The target was an Hpt domain-containing protein from Cognatishimia.

Target sequence, possibly a single domain of the protein: MMQGTEADKSAILQAGLAKIRERFISSIDGRIEEFCALLERLENPETEESACLDIRAEAHKLHGICGSVGFPRMGALAAQLEQHIDSLVAGPRPLNTDFVDELLNTLMDEMEQSLDGAA

Starting nanobody (VHH), numbered sequentially along the chain: QVQLQESGGGLVQAGGSLKLSCTASGLTSSIKTMGWFRQIARKKREFVASIRSVTGGTNYLDSVKGRFIISRDDAKNTLYLQMNSLKPEDTAVYYCAANLYYSSKITVEDVDYWGQGTQVTVSS

Here is the predicted structure of the unmutated complex.
């Protein structure tokens, strides 16, 4: 019974990572819906700043997951969006959210493409 | 590029129904939102309805809510507008529209591609 323990641990880890990746891919449509709803709030001056903060929170969660499930480009875009919003909200008012819209659209394009790879 | 072609316009009596179709061709995978606008004589084009390609989320002009239903057949790249309980005020040229960006609503200024338009005439 030599060395079967290391191969068993590796197989268990890979199966666990595959399940996390599968659940992540299945969540993509819902995440896009949430981002689209936040774009609506972003267009309303009364909700614009809270929408930015909520977009940042969702991007932060997405960035945290992407590294472990093998979506490095999506993770990089999510991090860029988060960093931009951090800089934006630290700066003067009124917020210029044009680049938030642009980055979020780029991120959602990448999220959409992850569905094509989910065979 | 994207090409849009409408069909289904015509003459209908008030209270009647009509279904518009718009077939999209070309680089259709880039389309994020499709919709319908209308132009009543001597007025600017006004938003009627839209549907988001990925989520299926819809939006409607208040005056058509409950009467008009937007839908999409992804397999055919075809957008529909089912128009019920038609009124003379609905008489217009109806345009199919497509936008390449995620947004809450599309505006005339945001539309990336227009169809040629189809005439709907509602007689009293």
């Amino acid at each position: 019974m030599m060395q079967g323990t290391e191969a068993d641990k590796s197989a268990i880890l890979q199966a666990g990572l595959a399940k996390i990746r599968e659940r992540f891919i299945s969540s993509i449509d819902g995440r896009i819906e949430e981002f689209c709803a936040l774009l609506e709030r972003l267009e309303n001056p009364e909700t614009e700043e809270s929408a930015c903060l909520d977009i940042r929170a969702e991007a932060h969660k997405l960035h945290g997951i992407c590294g472990s499930v093998g979506f490095p480009r999506m993770g990089a875009l999510a991090a860029q969006l988060e960093q931009h919003i951090d800089s934006l909200v630290a700066g003067p008012r009124p917020l210029n959210t044009d680049f938030v819209d642009e980055l979020l659209n780029t991120l959602m394009d990448e999220m959409e493409q992850s569905l094509d790879g989910a065979a | 590029q994207v090409q849009l072609q409408e069909s289904g316009g015509g003459l209908v009596q008030a209270g009647g129904s009509l279904k518009l179709s718009c077939t999209a061709s070309g680089l259709t995978s880039s389309i994020k939102t499709m919709g319908w606008f209308r132009q009543i004589a001597r007025k600017k084009r006004e938003f009627v309805a839209s549907i988001r390609s990925v989520t299926g989320g819809t939006n409607y002009l208040d005056s058509v809510k409950g009467r008009f239903i937007i839908s999409r057949d992804d397999a055919k790249n075809t957008l529909y507008l089912q128009m019920n309980s038609l009124k003379p005020e609905d008489t217009a040229v109806y345009y199919c529209a497509a936008n390449l960006y995620y947004s809450s609503k599309i505006t005339v200024e945001d539309v990336d591609y227009w169809g040629q338009g189809t005439q709907v005439t509602v007689s009293s």

All structures and outcomes described here were computed predictions, not measurements.

## Step 1: Thr55Tyr/Ser103Ala

With Thr55Tyr/Ser103Ala swapped in, the nanobody ended up a weaker predicted binder than the starting sequence, which remained the working design. Binder Thr55 in CDR2 had rested against target Ile32, while Ser103 in CDR3 had only grazed target Leu39. The variant could not be placed reliably on the target, and the effects of the two mutations could not be separated.

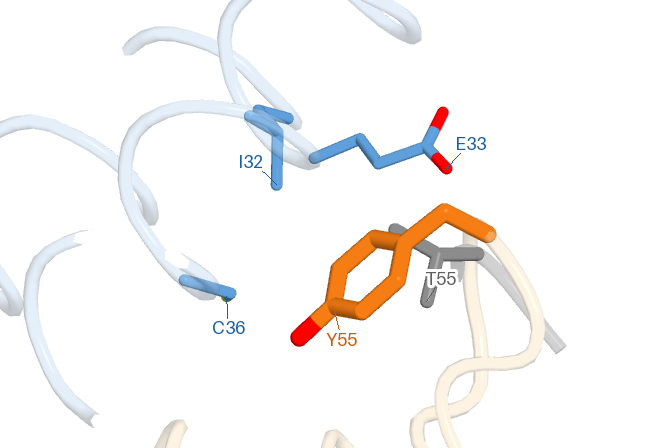
Thr55Tyr, with the old side chain in gray, the new one in orange, and target Ile32, Glu33 and Cys36 in blue. In every panel, a dashed line is a polar contact in that particular model; the text follows the consensus of the predictions, so the two can differ.

## Step 2: Tyr102His

Tyr102His was predicted to render the nanobody less potent at binding than the working design, and was dropped. In CDR3, Tyr102 had lain against target Ile32, Cys36 and Met108 and made a backbone hydrogen bond to target Asn105. No dependable binding mode emerged with histidine, whose smaller, more polar ring may have covered this hydrophobic patch poorly.

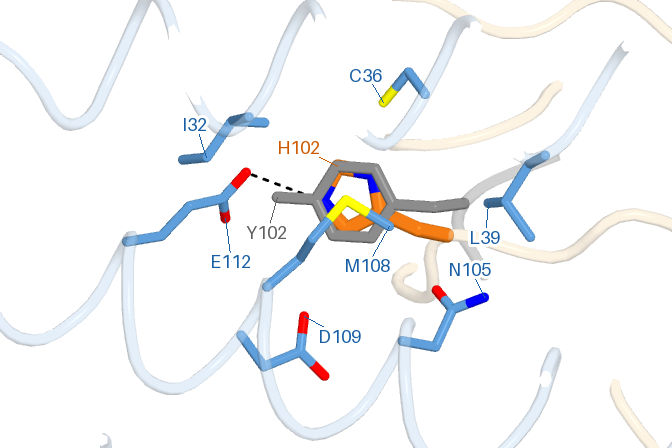
Tyr102His with target Ile32, Cys36, Leu39, Asn105, Met108, Asp109 and Glu112.

## Step 3: Thr33Ser

Introducing Thr33Ser into the binder left its predicted affinity about unchanged. Neither residue at this CDR1 position made a lasting contact with the target, which probably explained why losing a methyl group mattered little. The working design kept threonine.

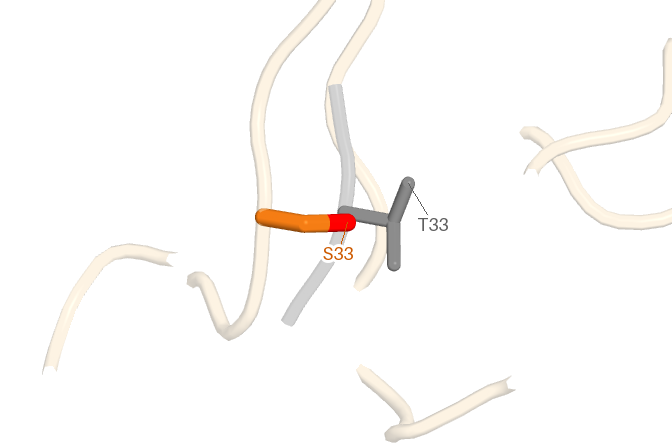
Thr33Ser, with no target residue near enough to be drawn.

## Step 4: Tyr102Phe

Tyr102Phe made predicted binding weaker and was not retained. Phenylalanine preserved the ring that had met target Ile32, Cys36 and Met108, yet the variant's position on the target became uncertain. Since only the hydroxyl was removed, a hydrophobic ring alone seemed insufficient. A hydrogen-bond donor may have suited the acidic surroundings of the patch, although the starting contacts showed no partner for it.

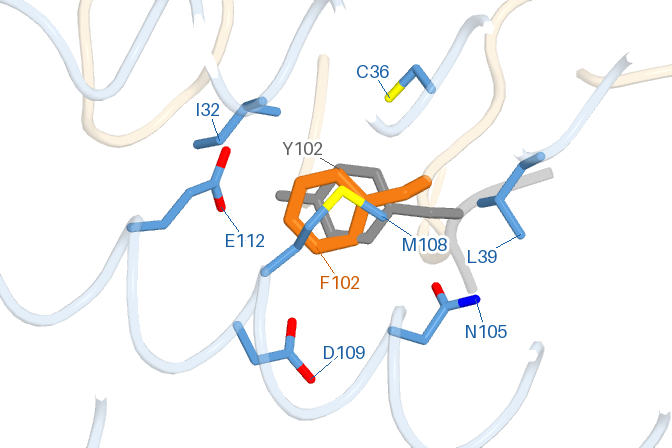
Tyr102Phe with target Ile32, Cys36, Leu39, Asn105, Met108, Asp109 and Glu112.

## Step 5: Tyr102Lys

The prediction for Tyr102Lys was that binding would probably be compromised, so tyrosine stayed. The mutation replaced an aromatic ring with a flexible, charged chain, and no well-defined complex resulted. Lysine was presumably a poor substitute for a broad ring against the nonpolar side chains of target Ile32, Cys36 and Met108.

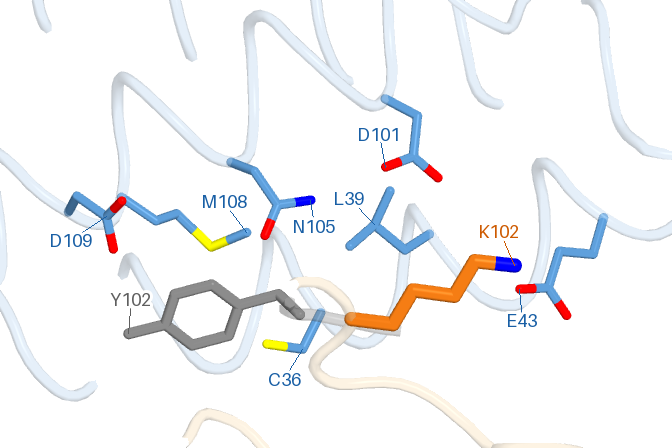
Tyr102Lys laid onto the earlier design's pose, with target Cys36, Leu39, Glu43, Asp101, Asn105, Met108 and Asp109.

## Step 6: Tyr101Arg

The Tyr101Arg variant outperformed the working design in predicted binding. Tyrosine at this CDR3 position had merely brushed target Asn105. Arginine packed against that residue and formed salt bridges with target Asp101 and Glu102, suggesting that its length and positive charge suited this acidic pair. The mutation was carried forward.

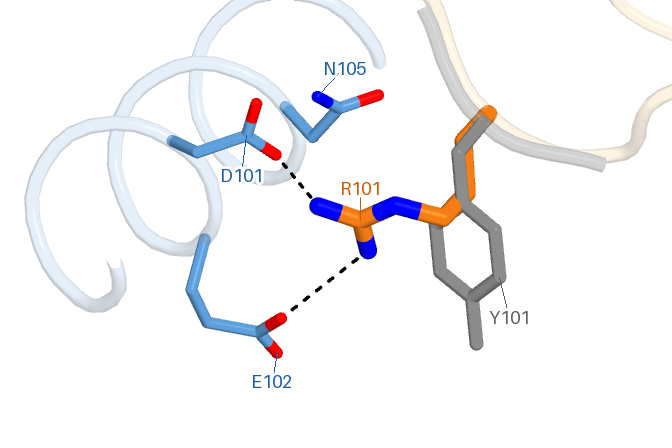
Tyr101Arg with target Asp101, Glu102 and Asn105.

## Step 7: Lys32Arg/Ser104Tyr

Swapping in Lys32Arg/Ser104Tyr gave a weaker predicted binder, and neither mutation was kept. Lys32 in CDR1 had formed salt bridges with target Asp109 and Glu112, and Ser104 in CDR3 had sat against target Glu40. The variant had no trustworthy placement. Arginine preserved the charge but may have altered the bridging geometry, or tyrosine may have been too bulky in place of serine.

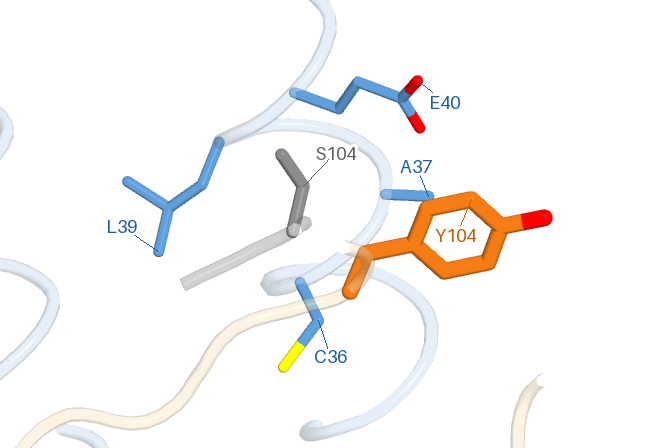
Ser104Tyr with target Cys36, Ala37, Leu39 and Glu40.

## Step 8: Ser103Arg

Ser103Arg was predicted to render the nanobody more potent at binding, and joined the working design. Like serine, arginine at this CDR3 position only skimmed target Cys36 and Leu39, so its own contacts did not explain the gain. The neighbouring binder residue, Ser104, acquired a hydrogen bond to target Glu43. A shift in the loop, or added positive charge near an acidic surface, may have contributed.

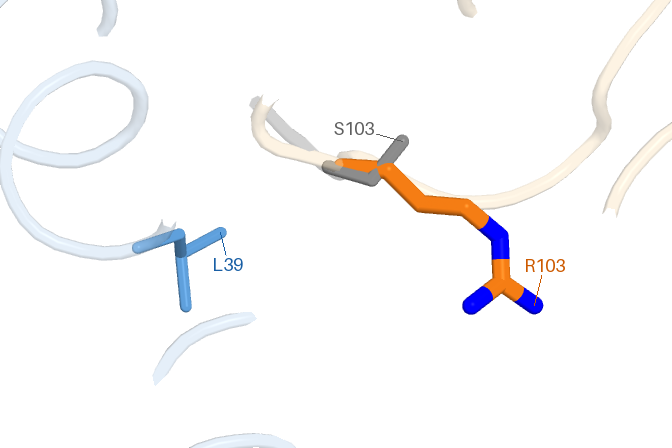
Ser103Arg with target Leu39.

## Step 9: Gly57Lys

Introducing Gly57Lys increased the binder's computed affinity, and the mutation was adopted. Glycine at this CDR2 position had hardly reached target Glu33. Lysine lay against it, and binder Arg52 now did so too. Placing positive side chains around the glutamate was plausibly favorable, although Lys57 itself showed no salt bridge.

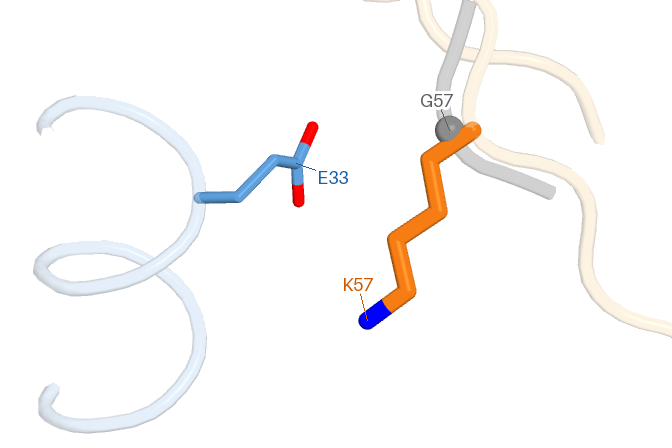
Gly57Lys with target Glu33.

## Step 10: Arg101Lys/Tyr102Arg

Arg101Lys/Tyr102Arg made predicted binding far weaker and was discarded. In the working design, Arg101 formed a salt bridge with target Asp101 and leaned on target Asn105. Binder Tyr102 covered the hydrophobic patch and by now also hydrogen-bonded to target Glu112. The variant yielded no reliable complex. Loss of the ring was a likely cause, given step 5, but the shorter reach of lysine at position 101 could also have mattered.

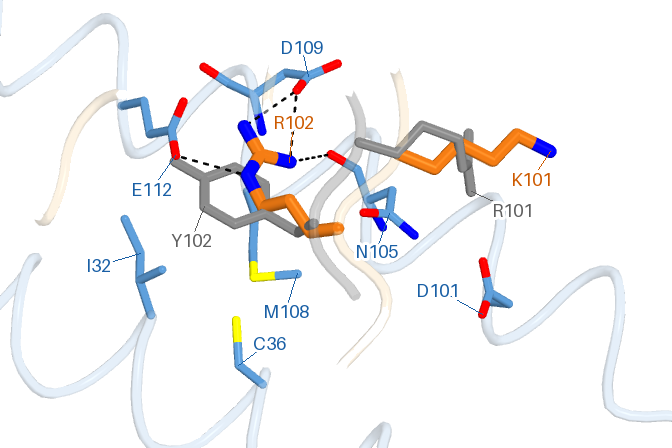
Arg101Lys/Tyr102Arg with target Ile32, Cys36, Asp101, Asn105, Met108, Asp109 and Glu112.

## Step 11: Thr55Ala

With Thr55Ala, binding was expected to be severely compromised, and threonine was retained. By this stage binder Thr55 nestled against target Asp29, Ile32 and Glu33 and hydrogen-bonded to that glutamate. The alanine variant could not be positioned with confidence. Removing both the hydroxyl and a methyl group probably cost CDR2 a polar anchor as well as a close fit.

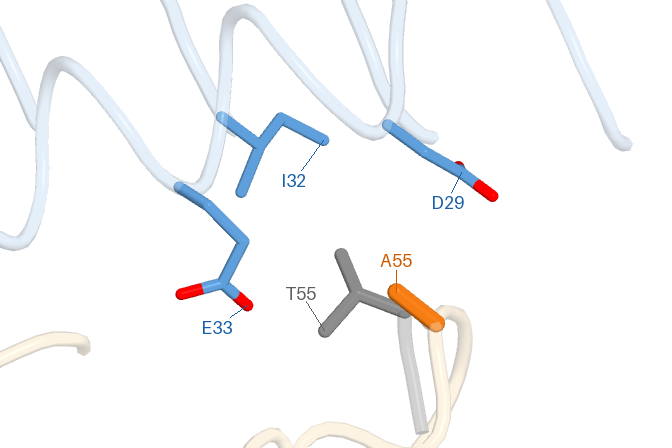
Thr55Ala laid onto the earlier design's pose, with target Asp29, Ile32 and Glu33.

## Step 12: Ser104Ala

The Ser104Ala variant roughly matched the working design in predicted binding and was not carried forward. Alanine preserved serine's packing against target Leu39 and Glu40 but lacked its hydrogen bond to target Glu43. Binder Arg52 also lost its packing against target Glu33. Neither interaction therefore appeared essential, and a small side chain seemed sufficient at position 104.

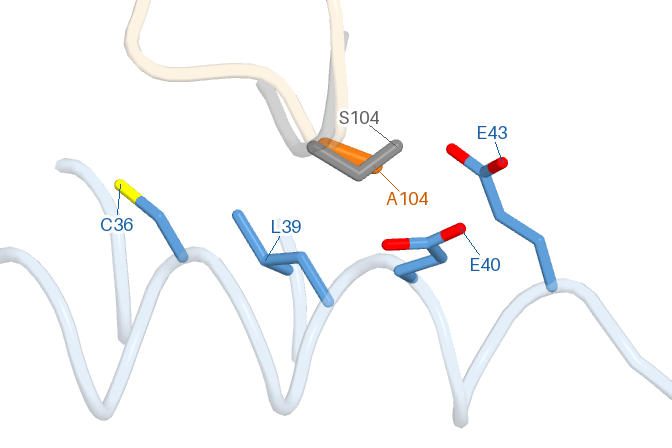
Ser104Ala with target Cys36, Leu39, Glu40 and Glu43.

## Step 13: Ser29Phe/Lys32Ser

With Ser29Phe/Lys32Ser swapped in, the nanobody ended up a much weaker predicted binder, and both CDR1 mutations were dropped. Binder Ser29 had made only glancing contact with target Glu112, whereas Lys32 had bridged to target Asp109 and Glu112. No clear binding mode remained. Serine could not supply those salt bridges, which offered a likely explanation, though harm from the bulky phenylalanine could not be excluded.

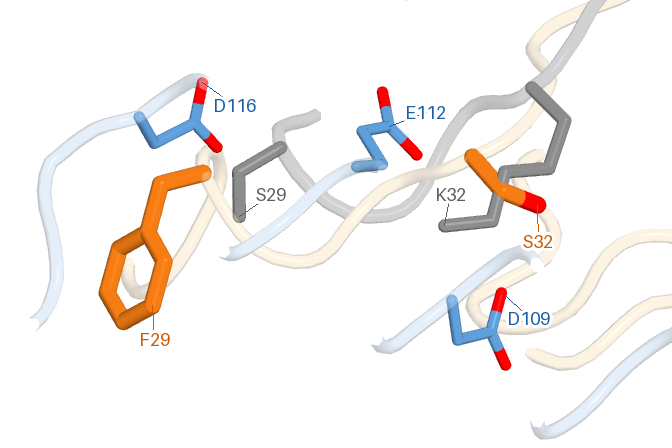
Ser29Phe/Lys32Ser with target Asp109, Glu112 and Asp116.

## Step 14: Lys32Glu

Lys32Glu was predicted to render the nanobody far less potent at binding, so lysine stayed. The mutation reversed the charge that had paired with target Asp109 and Glu112, and left the arrangement of the complex uncertain. Attraction had probably given way to repulsion. As a single mutation, it showed that binder position 32 mattered in its own right.

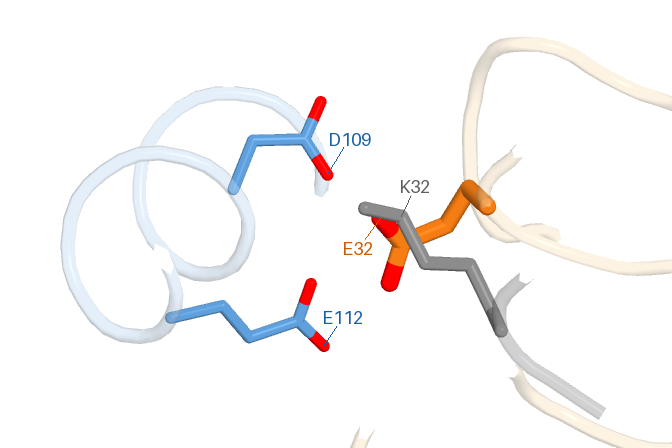
Lys32Glu with target Asp109 and Glu112.

## Step 15: Ser104Lys

Introducing Ser104Lys sharply decreased the modelled affinity, and the mutation was rejected. Serine had fitted against target Leu39 and Glu40 and hydrogen-bonded to target Glu43, whereas lysine only grazed target Cys36 and Glu40. In CDR2, Thr55 also lost its packing against target Ile32. The long side chain may have pushed the binder out of position despite its complementary charge, consistent with the tolerance of alanine and the setback with the tyrosine-containing pair in step 7.

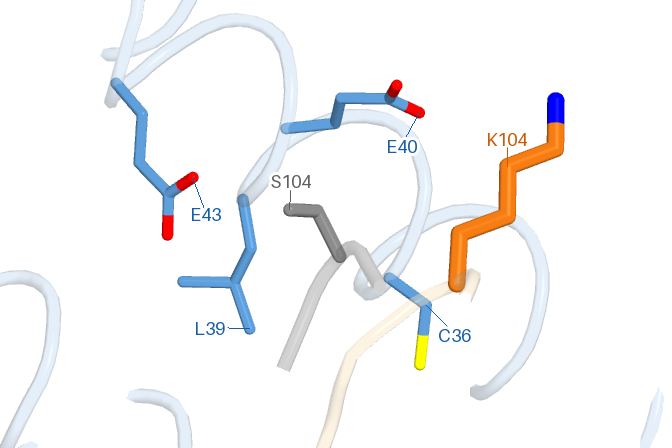
Ser104Lys with target Cys36, Leu39, Glu40 and Glu43.

## Step 16: Tyr102Leu/Arg103Lys

Tyr102Leu/Arg103Lys made computed binding much weaker, leaving the working design as it was. Binder Tyr102 had provided hydrophobic packing and hydrogen bonds, while Arg103 had only lightly touched target Cys36 and Leu39. The variant found no dependable placement. Leucine, lacking both ring and hydroxyl, was the likelier cause, but the two mutations were not tested separately.

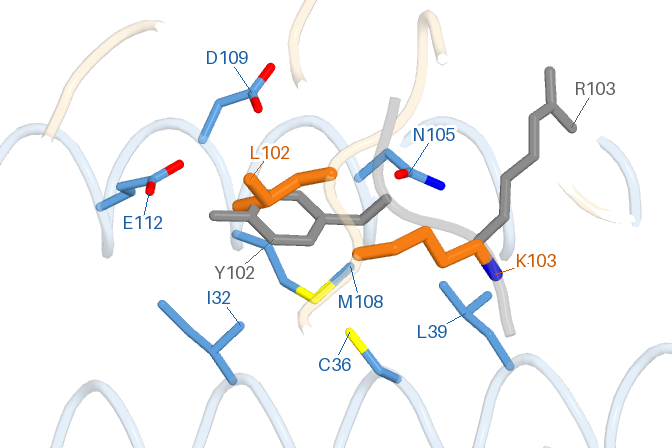
Tyr102Leu/Arg103Lys with target Ile32, Cys36, Leu39, Asn105, Met108, Asp109 and Glu112.

## Step 17: Leu100Val/Tyr102Trp

The prediction for Leu100Val/Tyr102Trp was that binding would probably be improved, and both CDR3 mutations were kept. Neither leucine nor valine at position 100 contacted the target steadily. Tryptophan retained tyrosine's packing against target Ile32 and Met108 and the backbone hydrogen bond to Asn105. It gave up target Cys36, packed against Asn105 and Glu112, and hydrogen-bonded to Asp109 instead of Glu112.

Like tyrosine, tryptophan combined a large aromatic surface with a hydrogen-bond donor, which none of the other replacements at this position did. That made it a plausible source of the gain, although an indirect effect of Val100 on the loop remained possible.

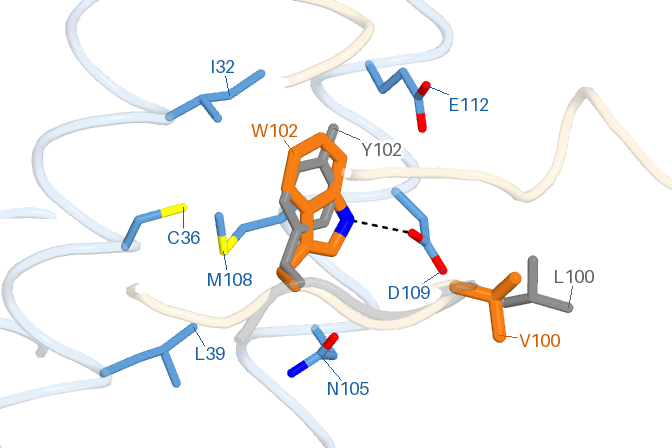
Leu100Val/Tyr102Trp with target Ile32, Cys36, Leu39, Asn105, Met108, Asp109 and Glu112.

## The final design

The best design overall carried Gly57Lys/Leu100Val/Tyr101Arg/Tyr102Trp/Ser103Arg. Its predicted binding was far better than that of the starting nanobody, and its interface was modelled with moderate confidence.

Final sequence: QVQLQESGGGLVQAGGSLKLSCTASGLTSSIKTMGWFRQIARKKREFVASIRSVTGKTNYLDSVKGRFIISRDDAKNTLYLQMNSLKPEDTAVYYCAANVRWRSKITVEDVDYWGQGTQVTVSS

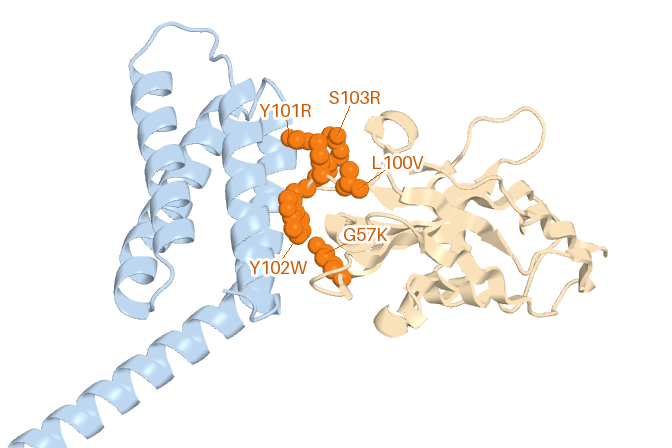
The whole final complex, with the target in pale blue, the binder in pale orange, and side chains that differ from the start as orange spheres.

## What the predictions favored

On this helical, largely acidic face of the target, the predictions favored a binder that covered the small hydrophobic patch and placed positive charges around it. Binder position 102 called for a large aromatic side chain with a hydrogen-bond donor, tyrosine or tryptophan, over target Ile32 and Met108. Around it in the final design, salt bridges joined binder Lys32 to target Asp109 and Glu112, binder Arg101 to target Asp101, binder Arg52 to target Glu33, and binder Lys105 to target Glu40. Binder Lys57 and Arg103 were also favored, the latter without a clear explanation from its own contacts. The binder's Arg52 and Lys105 were never varied, nor was Val54, which lay against target Glu112.

Elsewhere the predictions favored compact side chains: threonine at binder position 55, where it hydrogen-bonded to target Glu33, and serine or alanine at 104. They disfavored smaller rings or non-aromatic residues at 102, alanine at 55, and charge reversal at 32, where the other replacements also fared poorly but were tested only in pairs. Added positive charge appeared to help only where the side chain fitted, and lysine at binder positions 102 and 104 was predicted to weaken binding.